User: How can an antibody grip a surface where polar asparagines and charged side chains mingle with aromatic and aliphatic ones? It has to cover the nonpolar groups while replacing the hydrogen bonds that polar groups make with water. The target is a YegP family protein from Cellulophaga.

Target sequence: MIKFQIKQGHTYSFKLKSDKGYTLLKSVNFESKEELNQIANNLNNILQERARFERKTNHNGDFTFSLKDENGKILGNSKKYSSEAGMENGIKNLKKTIDFNDYNNTL

Starting antibody Fv: VH: QVQLQQSGAELVKPGASVKISCKASGVTYTNPLMNWVKQRPGKGLEWIGQINTLNGKTNYNGKFKGKATLTADKSSSTAYMQLSSLSSEDSAVYFCARLEFYVESPVLLYWGQGTSVTVSS VL: DIQMTQTTSSLSASLGDRVTISCRASQDISNYLNWYQQKPDGTVKLLIYYASYLESGVPSRFSGSGSGTDYSLTISNLEQEDIATYFCQQVRTLPLTFGGGTKLEIK

A model of the two together, with the target as the first chain:
Amino acid sequence: MIKFQIKQGHTYSFKLKSDKGYTLLKSVNFESKEELNQIANNLNNILQERARFERKTNHNGDFTFSLKDENGKILGNSKKYSSEAGMENGIKNLKKTIDFNDYNNTL
Amino acid sequence: QVQLQQSGAELVKPGASVKISCKASGVTYTNPLMNWVKQRPGKGLEWIGQINTLNGKTNYNGKFKGKATLTADKSSSTAYMQLSSLSSEDSAVYFCARLEFYVESPVLLYWGQGTSVTVSS
Amino acid sequence: DIQMTQTTSSLSASLGDRVTISCRASQDISNYLNWYQQKPDGTVKLLIYYASYLESGVPSRFSGSGSGTDYSLTISNLEQEDIATYFCQQVRTLPLTFGGGTKLEIK
Repeated sequence: MIKFQIKQGHTYSFKLKSDKGYTLLKSVNFESKEELNQIANNLNNILQERARFERKTNHNGDFTFSLKDENGKILGNSKKYSSEAGMENGIKNLKKTIDFNDYNNTL
Repeated sequence: QVQLQQSGAELVKPGASVKISCKASGVTYTNPLMNWVKQRPGKGLEWIGQINTLNGKTNYNGKFKGKATLTADKSSSTAYMQLSSLSSEDSAVYFCARLEFYVESPVLLYWGQGTSVTVSS
Repeated sequence: DIQMTQTTSSLSASLGDRVTISCRASQDISNYLNWYQQKPDGTVKLLIYYASYLESGVPSRFSGSGSGTDYSLTISNLEQEDIATYFCQQVRTLPLTFGGGTKLEIK
């Protein structure tokens, strides 16, 4: 499920959520609607590629991932996971295809 | 810029089948939801269904279940629609149209040029 | 299924006129309403989305309005190139459905 957000000052973002409503990925802020639209429509292709997920461990031992486009630009960041297995399960849940019924905006 | 190129006009006999193609070009990565629309002469537009060209998942208008079969070939960026058991009511122009998600709304943004199918007795 | 009705199937007007094309949904579609133009050669393009947003490259003489079940497309200052058939479409739920179309002719 994808949820679009429009913030004050015409800043645009999206969230990718699980079936239970947990946020799996928060996008970076985009300053143009056109840029957000292009990224959102490319997400199905991006989410299928393992190389688009950059895995990280922070100094507290938390596991996170970033989603990247084909040029390496960061599109969004995950929540913190307490285990590598939890993080990999989060990535697995994101590889689901965004379909017509997954669309949700918050205008 | 995305372009959708459809196969040429078809003249077919009742009871036969026809397969129409829709090839996408111009953009490497786009929304995979390809839609098909029917237009009979002097009639409005009817949505037939959509196919996700990445995984082959389909959603059909109930009116076209059993009539239309949607498939896709990722390697050639081509979607297909097969119409079976053709009758005079199937004579129409058929469009492919790719769905895009705008922040505000889904839209059928890119349309093919249409493929005329004529079923003659 | 959501039925879309355009009660006017054909409309004649003069160059420079202002015309309004109506579209009614059988139930609330919450502004998930798009307008398309089909030229005499059969080519189709998006004009208006989400009831009132103008697609990029579409002349500003086109506008959309309405809410709930009742929507309209307005064309001000009619030009020769506006000879076309205009379709509304709901995109709230599958199956996607179109109005019957309104053919615009210039006197």

Advisor: The structures and binding effects described here all come from computation, not measurement. Numbering is sequential along each chain, without an antibody scheme.

Heavy-chain CDR-H3 initially reaches the nonpolar groups: its Phe101 lies against target Phe100 and Tyr103, and its Val103 against target Phe4, Ile6, Lys33 and Leu36. Heavy-chain Asn31 and Glu100 hydrogen-bond to Asn41 on a target helix. Each variant is built from and compared with the incumbent, the best design so far.

User: What does heavy-chain Tyr29→His + Leu33→Arg + light-chain Tyr49→Val do?

Advisor: It is predicted to weaken binding. In CDR-H1, Tyr29 rests on target Asn42 and Glu70, whereas the smaller histidine only grazes the surface. Light-chain Val49, in the framework, cannot keep tyrosine's hydrogen bond to target Lys33. Heavy-chain Arg33 gains a bond to target Asn44, apparently too little compensation.

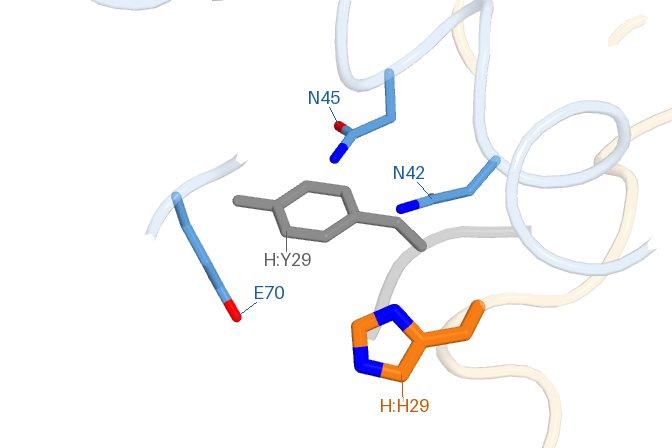
Heavy-chain Tyr29→His, old side chain gray and new orange, with target Asn42, Asn45 and Glu70 in blue. Each close-up shows one of several predicted models, with close polar atoms joined by dashes; the text goes by what most predictions agree on, which may be fewer bonds.

User: And heavy-chain Glu100→His + Val103→Ile + Pro106→Met?

Advisor: Predicted affinity increases, and this CDR-H3 variant becomes the incumbent. Its His100 keeps the hydrogen bond to target Asn41, and its Met106, like proline, meets target Phe100 and Tyr103. Its Ile103, one carbon larger than valine, leaves target Phe4 but reaches Gln8 and Tyr12. Fuller packing may outweigh the loop's loss of some backbone hydrogen bonds, though this comparison cannot credit any one mutation.

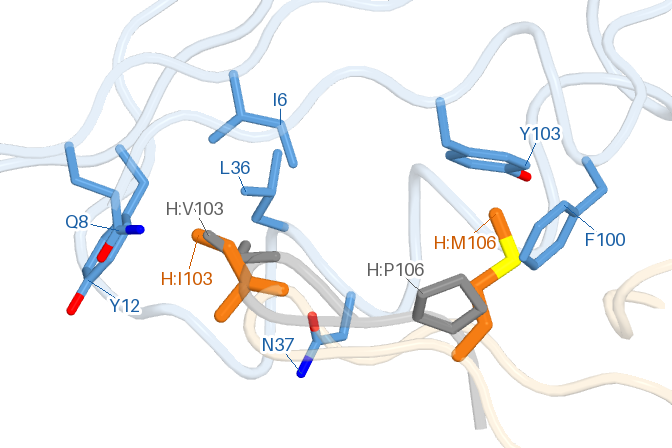
Heavy-chain Val103→Ile + Pro106→Met with target Ile6, Gln8, Tyr12, Phe100 and Tyr103.

User: How does heavy-chain Asn59→Tyr + Tyr102→Phe + light-chain Tyr50→Gln fare?

Advisor: It scores below the incumbent. Tyr59 in CDR-H2 reaches target Met1, but the antibody shifts, and heavy-chain Lys57 loses its salt bridge to target Asp99. The other mutated positions make little or no contact before or after, so their share is unclear.

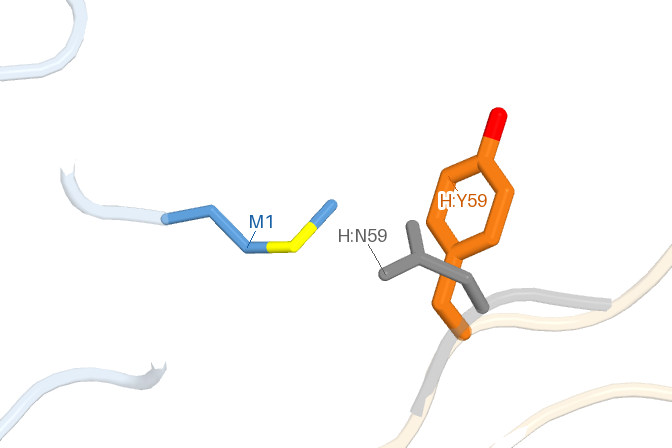
Heavy-chain Asn59→Tyr beside target Met1, with the old binder laid onto the new pose.

User: What about heavy-chain Leu33→Lys + Gln50→Met + Ile103→Tyr?

Advisor: Predicted affinity is lower. Heavy-chain Tyr103 gives up isoleucine's contacts with target Gln8 and Leu36, suggesting that a flat ring fits less well. Heavy-chain Lys33 loses leucine's packing against target Asp99, heavy-chain Met50 finds no lasting partner, and the antibody repositions.

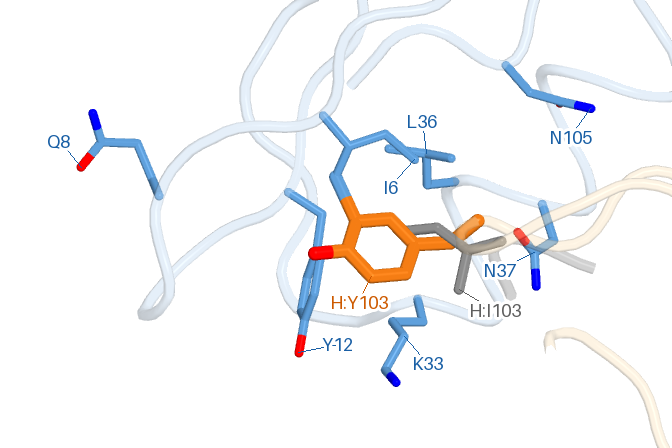
Heavy-chain Ile103→Tyr among target Ile6, Gln8, Tyr12, Lys33 and Leu36.

User: And heavy-chain Pro32→Ser + His100→Gln + light-chain Leu94→Tyr?

Advisor: This is computed to be strongly unfavorable. The original residues contact target Asn44, Asn41 and Phe100, respectively. The variant cannot be placed reliably, so a looser CDR-H1 without proline, or crowding by tyrosine in CDR-L3, remains conjecture.

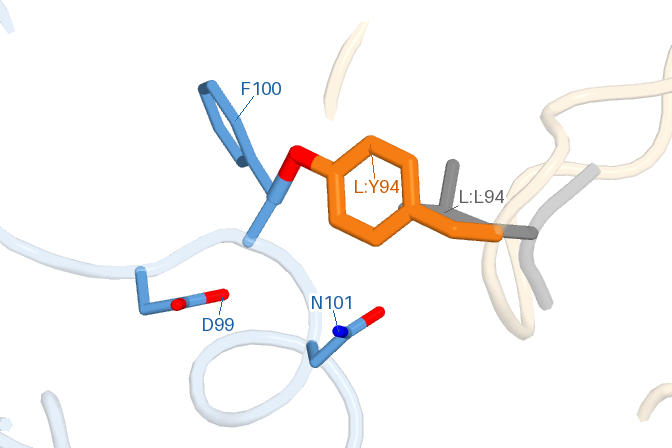
Light-chain Leu94→Tyr with target Asp99, Phe100 and Asn101.

User: What happens with heavy-chain Tyr29→Thr + Gln50→Trp + Ile103→Leu?

Advisor: Predicted affinity decreases sharply. Heavy-chain Thr29 no longer reaches target Glu70, and heavy-chain Leu103 misses target Gln8. Light-chain Leu94 and Leu96 also come away from target Phe100. The bulky tryptophan makes no stable target contact and might disturb those leucines, but its effect is not isolated.

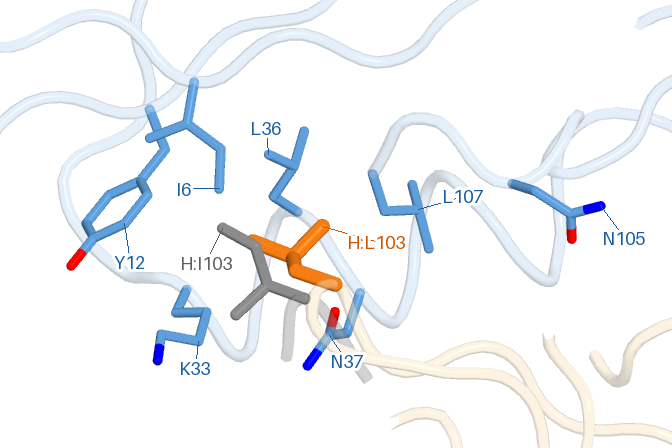
Heavy-chain Ile103→Leu among target Ile6, Tyr12, Lys33 and Leu36.

User: What about heavy-chain Tyr102→Glu alone?

Advisor: It scores far below the incumbent, with no dependable binding geometry. The tyrosine only brushes target Asn37, so its contacts do not explain this. Perhaps the ring supports the shape of CDR-H3, or a negative charge is poorly tolerated here.

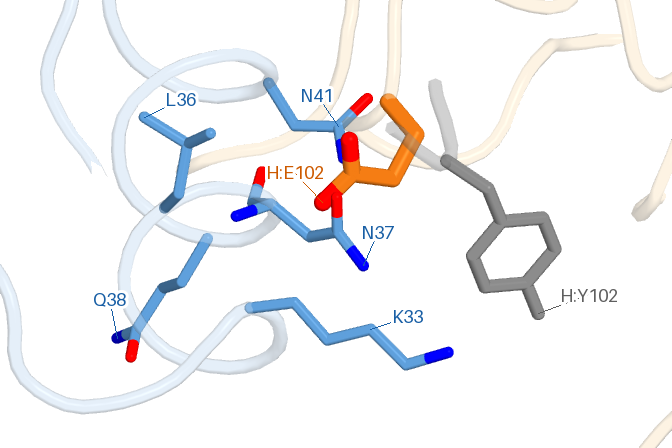
Heavy-chain Tyr102→Glu, laid onto the earlier pose, near target Lys33, Asn37 and Asn41.

User: And heavy-chain Leu33→Arg by itself?

Advisor: Predicted affinity is essentially unchanged, and leucine stays. Arginine trades packing against target Asp99 for hydrogen bonds to target Asn44 and the Ile98 backbone, while the heavy-chain Lys57 salt bridge disappears. Gains and losses seem to cancel. The earlier variant containing this arginine may therefore owe its decline to its other mutations, although the background differs.

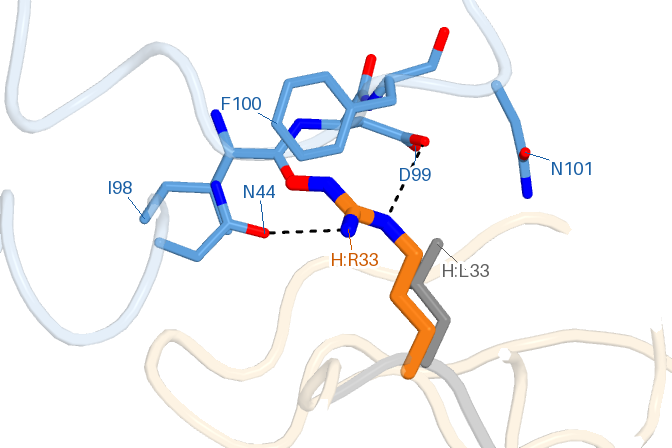
Heavy-chain Leu33→Arg with target Asn44, Ile98 and Asp99.

User: How does heavy-chain Asn31→Gln + Tyr102→Thr + Met106→Trp compare?

Advisor: It is computed to be unfavorable. Glutamine adds hydrogen bonds to target Asn44 and the Ala40 backbone, tryptophan adds one to target Asn104, and threonine still only skims target Asn37. Meanwhile, heavy-chain Tyr29 and Ile103 lose packing against target Glu70 and Gln8, respectively. New hydrogen bonds must repay the cost of displacing water, so they may gain little.

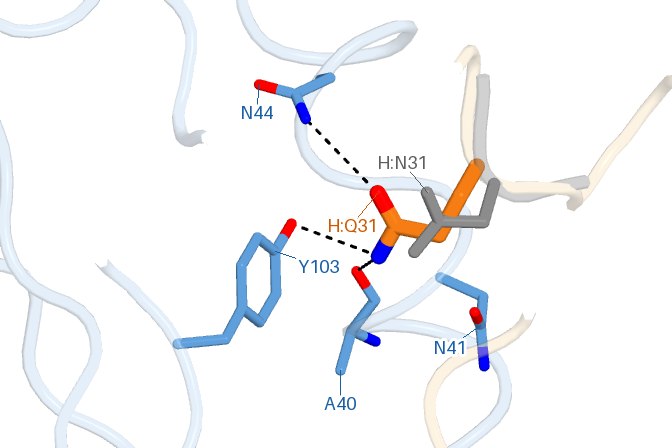
Heavy-chain Asn31→Gln with target Ala40, Asn41, Asn44 and Tyr103.

User: What does heavy-chain Pro32→Ile + light-chain Tyr50→Thr + light-chain Leu94→Met do?

Advisor: It is predicted to weaken binding greatly. Methionine preserves the contact with target Phe100, and threonine, like the tyrosine before it, has no stable partner. Isoleucine loses proline's contact with target Asn44, the antibody moves, and CDR-H1 backbone bonds to target Asn41 and Asn45 vanish. Proline's rigidity plausibly keeps that loop aligned with the helix.

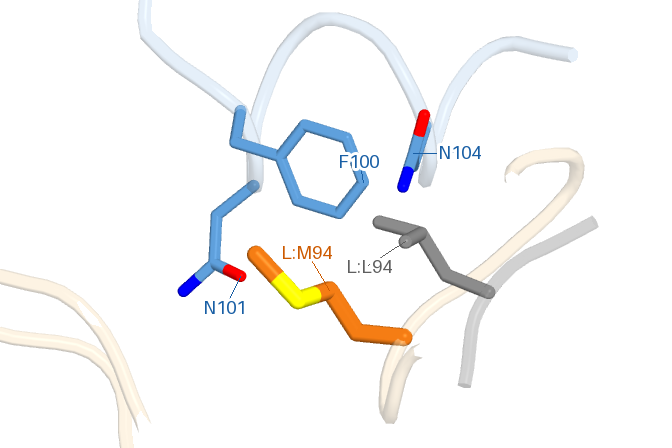
Light-chain Leu94→Met beside target Phe100, Asn101 and Asn104.

User: And heavy-chain Asn52→Tyr + Ile103→Arg + Glu104→Asp?

Advisor: Predicted affinity is much lower, and the modelled complex is too uncertain to show new contacts. Arginine would bring charge to the patch around target Ile6 and Leu36, close to positive Lys33. The shorter aspartate might strain the salt bridge to that lysine, and tyrosine might crowd CDR-H2.

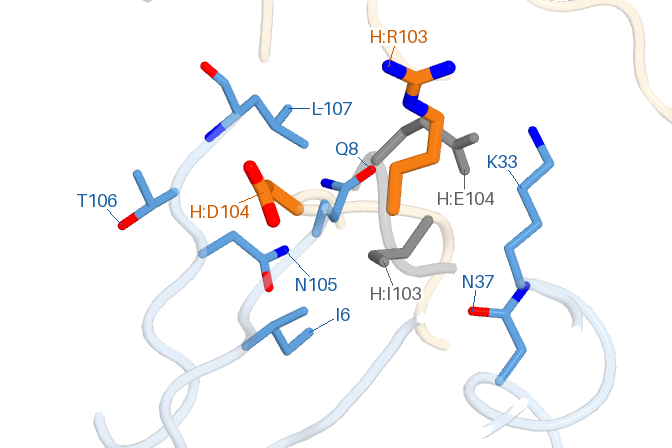
Heavy-chain Ile103→Arg + Glu104→Asp, laid onto the earlier pose, near target Ile6, Gln8 and Lys33.

User: What about heavy-chain Lys57→Met?

Advisor: It is predicted to strengthen binding and joins the incumbent. This CDR-H2 position exchanges its salt bridge to target Asp99 for packing against target Lys96 and Thr97. Nearby, heavy-chain Asn55 gains a hydrogen bond to the target Lys95 backbone, and heavy-chain Leu54 leaves target Asn44 and reaches Gln48. Water competes strongly for exposed charges, which may be why a flexible, neutral side chain serves better.

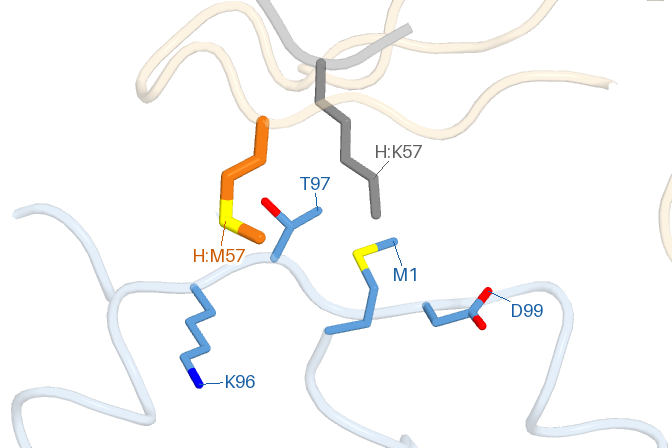
Heavy-chain Lys57→Met with target Lys96, Thr97 and Asp99.

User: And heavy-chain Leu54→Glu?

Advisor: It scores about level with the incumbent, which keeps leucine. Glutamate retains the contact with target Asn45 but drops Gln48. This suggests a position exposed enough to tolerate charge, where the extra packing contributes little.

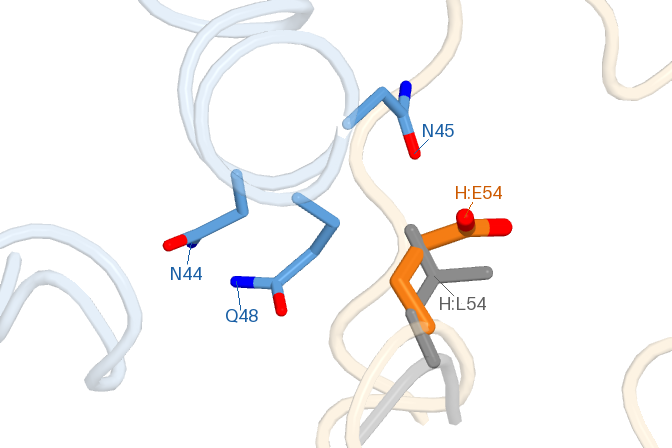
Heavy-chain Leu54→Glu beside target Asn44, Asn45 and Gln48.

User: What happens with heavy-chain Phe101→Gly?

Advisor: Predicted affinity decreases steeply. The ring spans target Phe4, Ile6, Ala40, Phe100 and Tyr103, bridging strand and helices. Glycine keeps only the backbone hydrogen bond to target Asn41, and CDR-H1 loses contacts too. This single mutation marks phenylalanine as a likely anchor, whose removal would empty a hydrophobic pocket and loosen the loop.

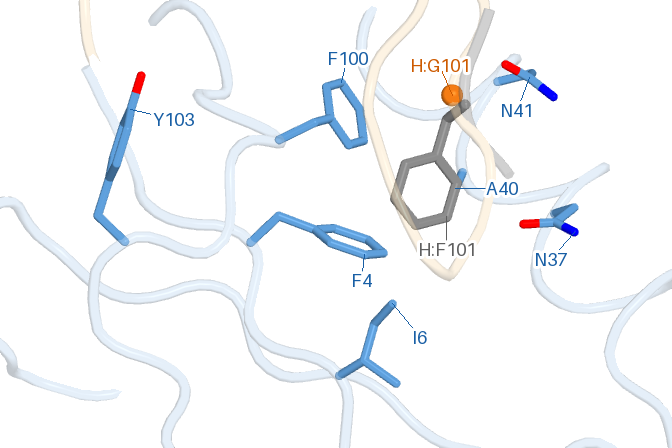
Heavy-chain Phe101→Gly among target Phe4, Ile6, Ala40, Phe100 and Tyr103.

User: How does heavy-chain His100→Glu + Ile103→Val + Ser105→Gly fare?

Advisor: It scores far below the incumbent. Glutamate still bonds to target Asn41, but valine loses target Tyr12 and a backbone bond to target Tyr103. Glycine removes only a glancing contact, yet may make CDR-H3 floppier. The effects of the reversions and the glycine cannot be separated.

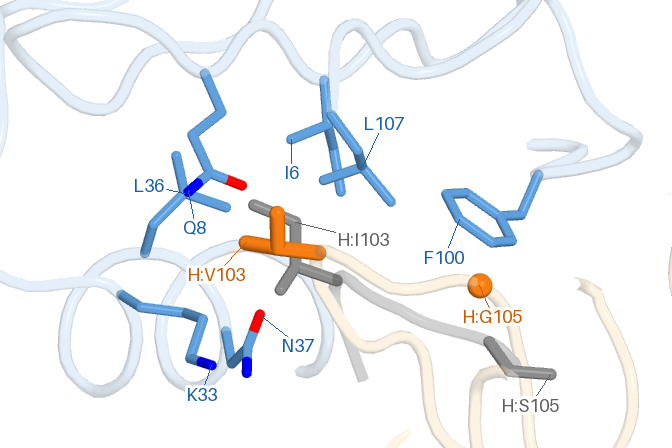
Heavy-chain Ile103→Val + Ser105→Gly with target Ile6, Gln8, Leu36 and Phe100.

User: And heavy-chain Asn31→Asp + Phe101→Ile + Tyr102→Phe?

Advisor: The combination is computed to be highly unfavorable. Aspartate, lacking asparagine's side-chain donor, loses hold of target Asn41. Isoleucine touches target Ala40, Asn41 and Phe100 but misses Phe4, Ile6 and Tyr103, so hydrophobicity without reach seems insufficient. Heavy-chain position 102 stays marginal to the interface.

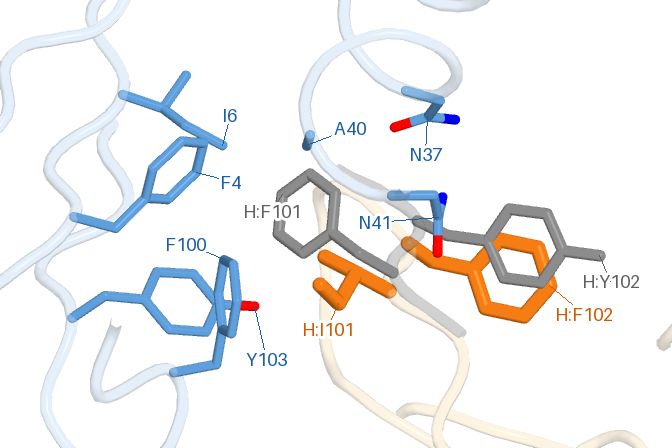
Heavy-chain Phe101→Ile + Tyr102→Phe with target Phe4, Ile6, Asn37, Phe100 and Tyr103.

User: What does heavy-chain Met106→Pro do?

Advisor: Predicted affinity is lower, so methionine stays. Methionine lies against target Asn101, while the restored proline meets target Phe100. This reversion isolates a benefit of methionine in the current background. The contact swap alone does not explain it, though proline's constrained backbone may contribute.

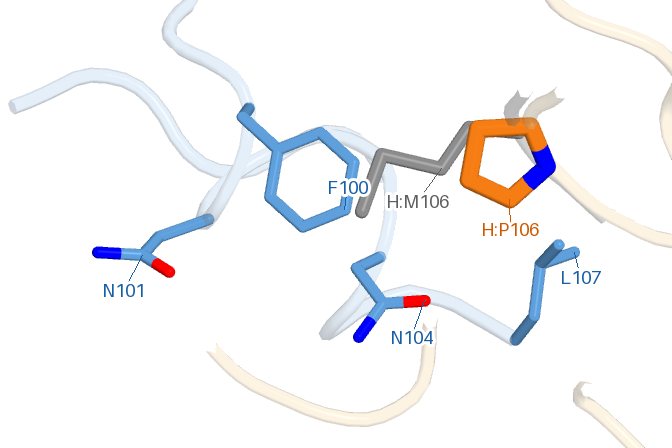
Heavy-chain Met106→Pro near target Phe100, Asn101 and Asn104.

User: Which design is best overall?

Advisor: The one carrying heavy-chain Lys57→Met + Glu100→His + Val103→Ile + Pro106→Met, with the light chain unchanged. Its predicted affinity is far higher than the starting antibody's, and its interface is modelled with confidence.

Final sequence: VH: QVQLQQSGAELVKPGASVKISCKASGVTYTNPLMNWVKQRPGKGLEWIGQINTLNGMTNYNGKFKGKATLTADKSSSTAYMQLSSLSSEDSAVYFCARLHFYIESMVLLYWGQGTSVTVSS VL: DIQMTQTTSSLSASLGDRVTISCRASQDISNYLNWYQQKPDGTVKLLIYYASYLESGVPSRFSGSGSGTDYSLTISNLEQEDIATYFCQQVRTLPLTFGGGTKLEIK

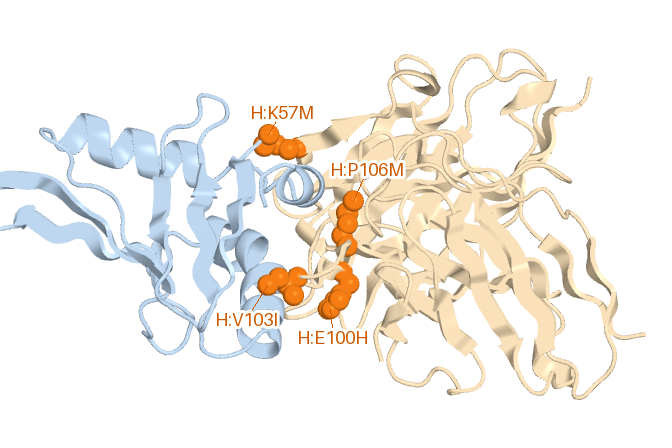
The final complex, target pale blue and binder pale orange, with side chains that differ from the start as orange spheres.

User: What does this target want from a binder?

Advisor: The predictions favor a hydrophobic heavy-chain CDR-H3 bordered by hydrogen bonds. In that loop, they favor aromatic Phe101 between target Phe4, Ile6, Phe100 and Tyr103, branched Ile103 against target Tyr12 and Leu36, and methionine over proline at 106. Heavy-chain Asn31 and His100 supply polar partners for target Asn41, heavy-chain Glu104 pairs with target Lys33, and heavy-chain Tyr29 and Pro32 line the asparagine-rich helix. Beside target Lys96 and Thr97, neutral methionine is preferred to lysine at heavy-chain 57.

Within the heavy chain, the predictions tolerate Arg33 and Glu54 but argue against stripping the ring from 101 or placing glutamate at 102. More tentatively, because those mutations come only in combinations, they discourage replacing Tyr29, Asn31 or Pro32, or putting a charge or an aromatic ring at 103.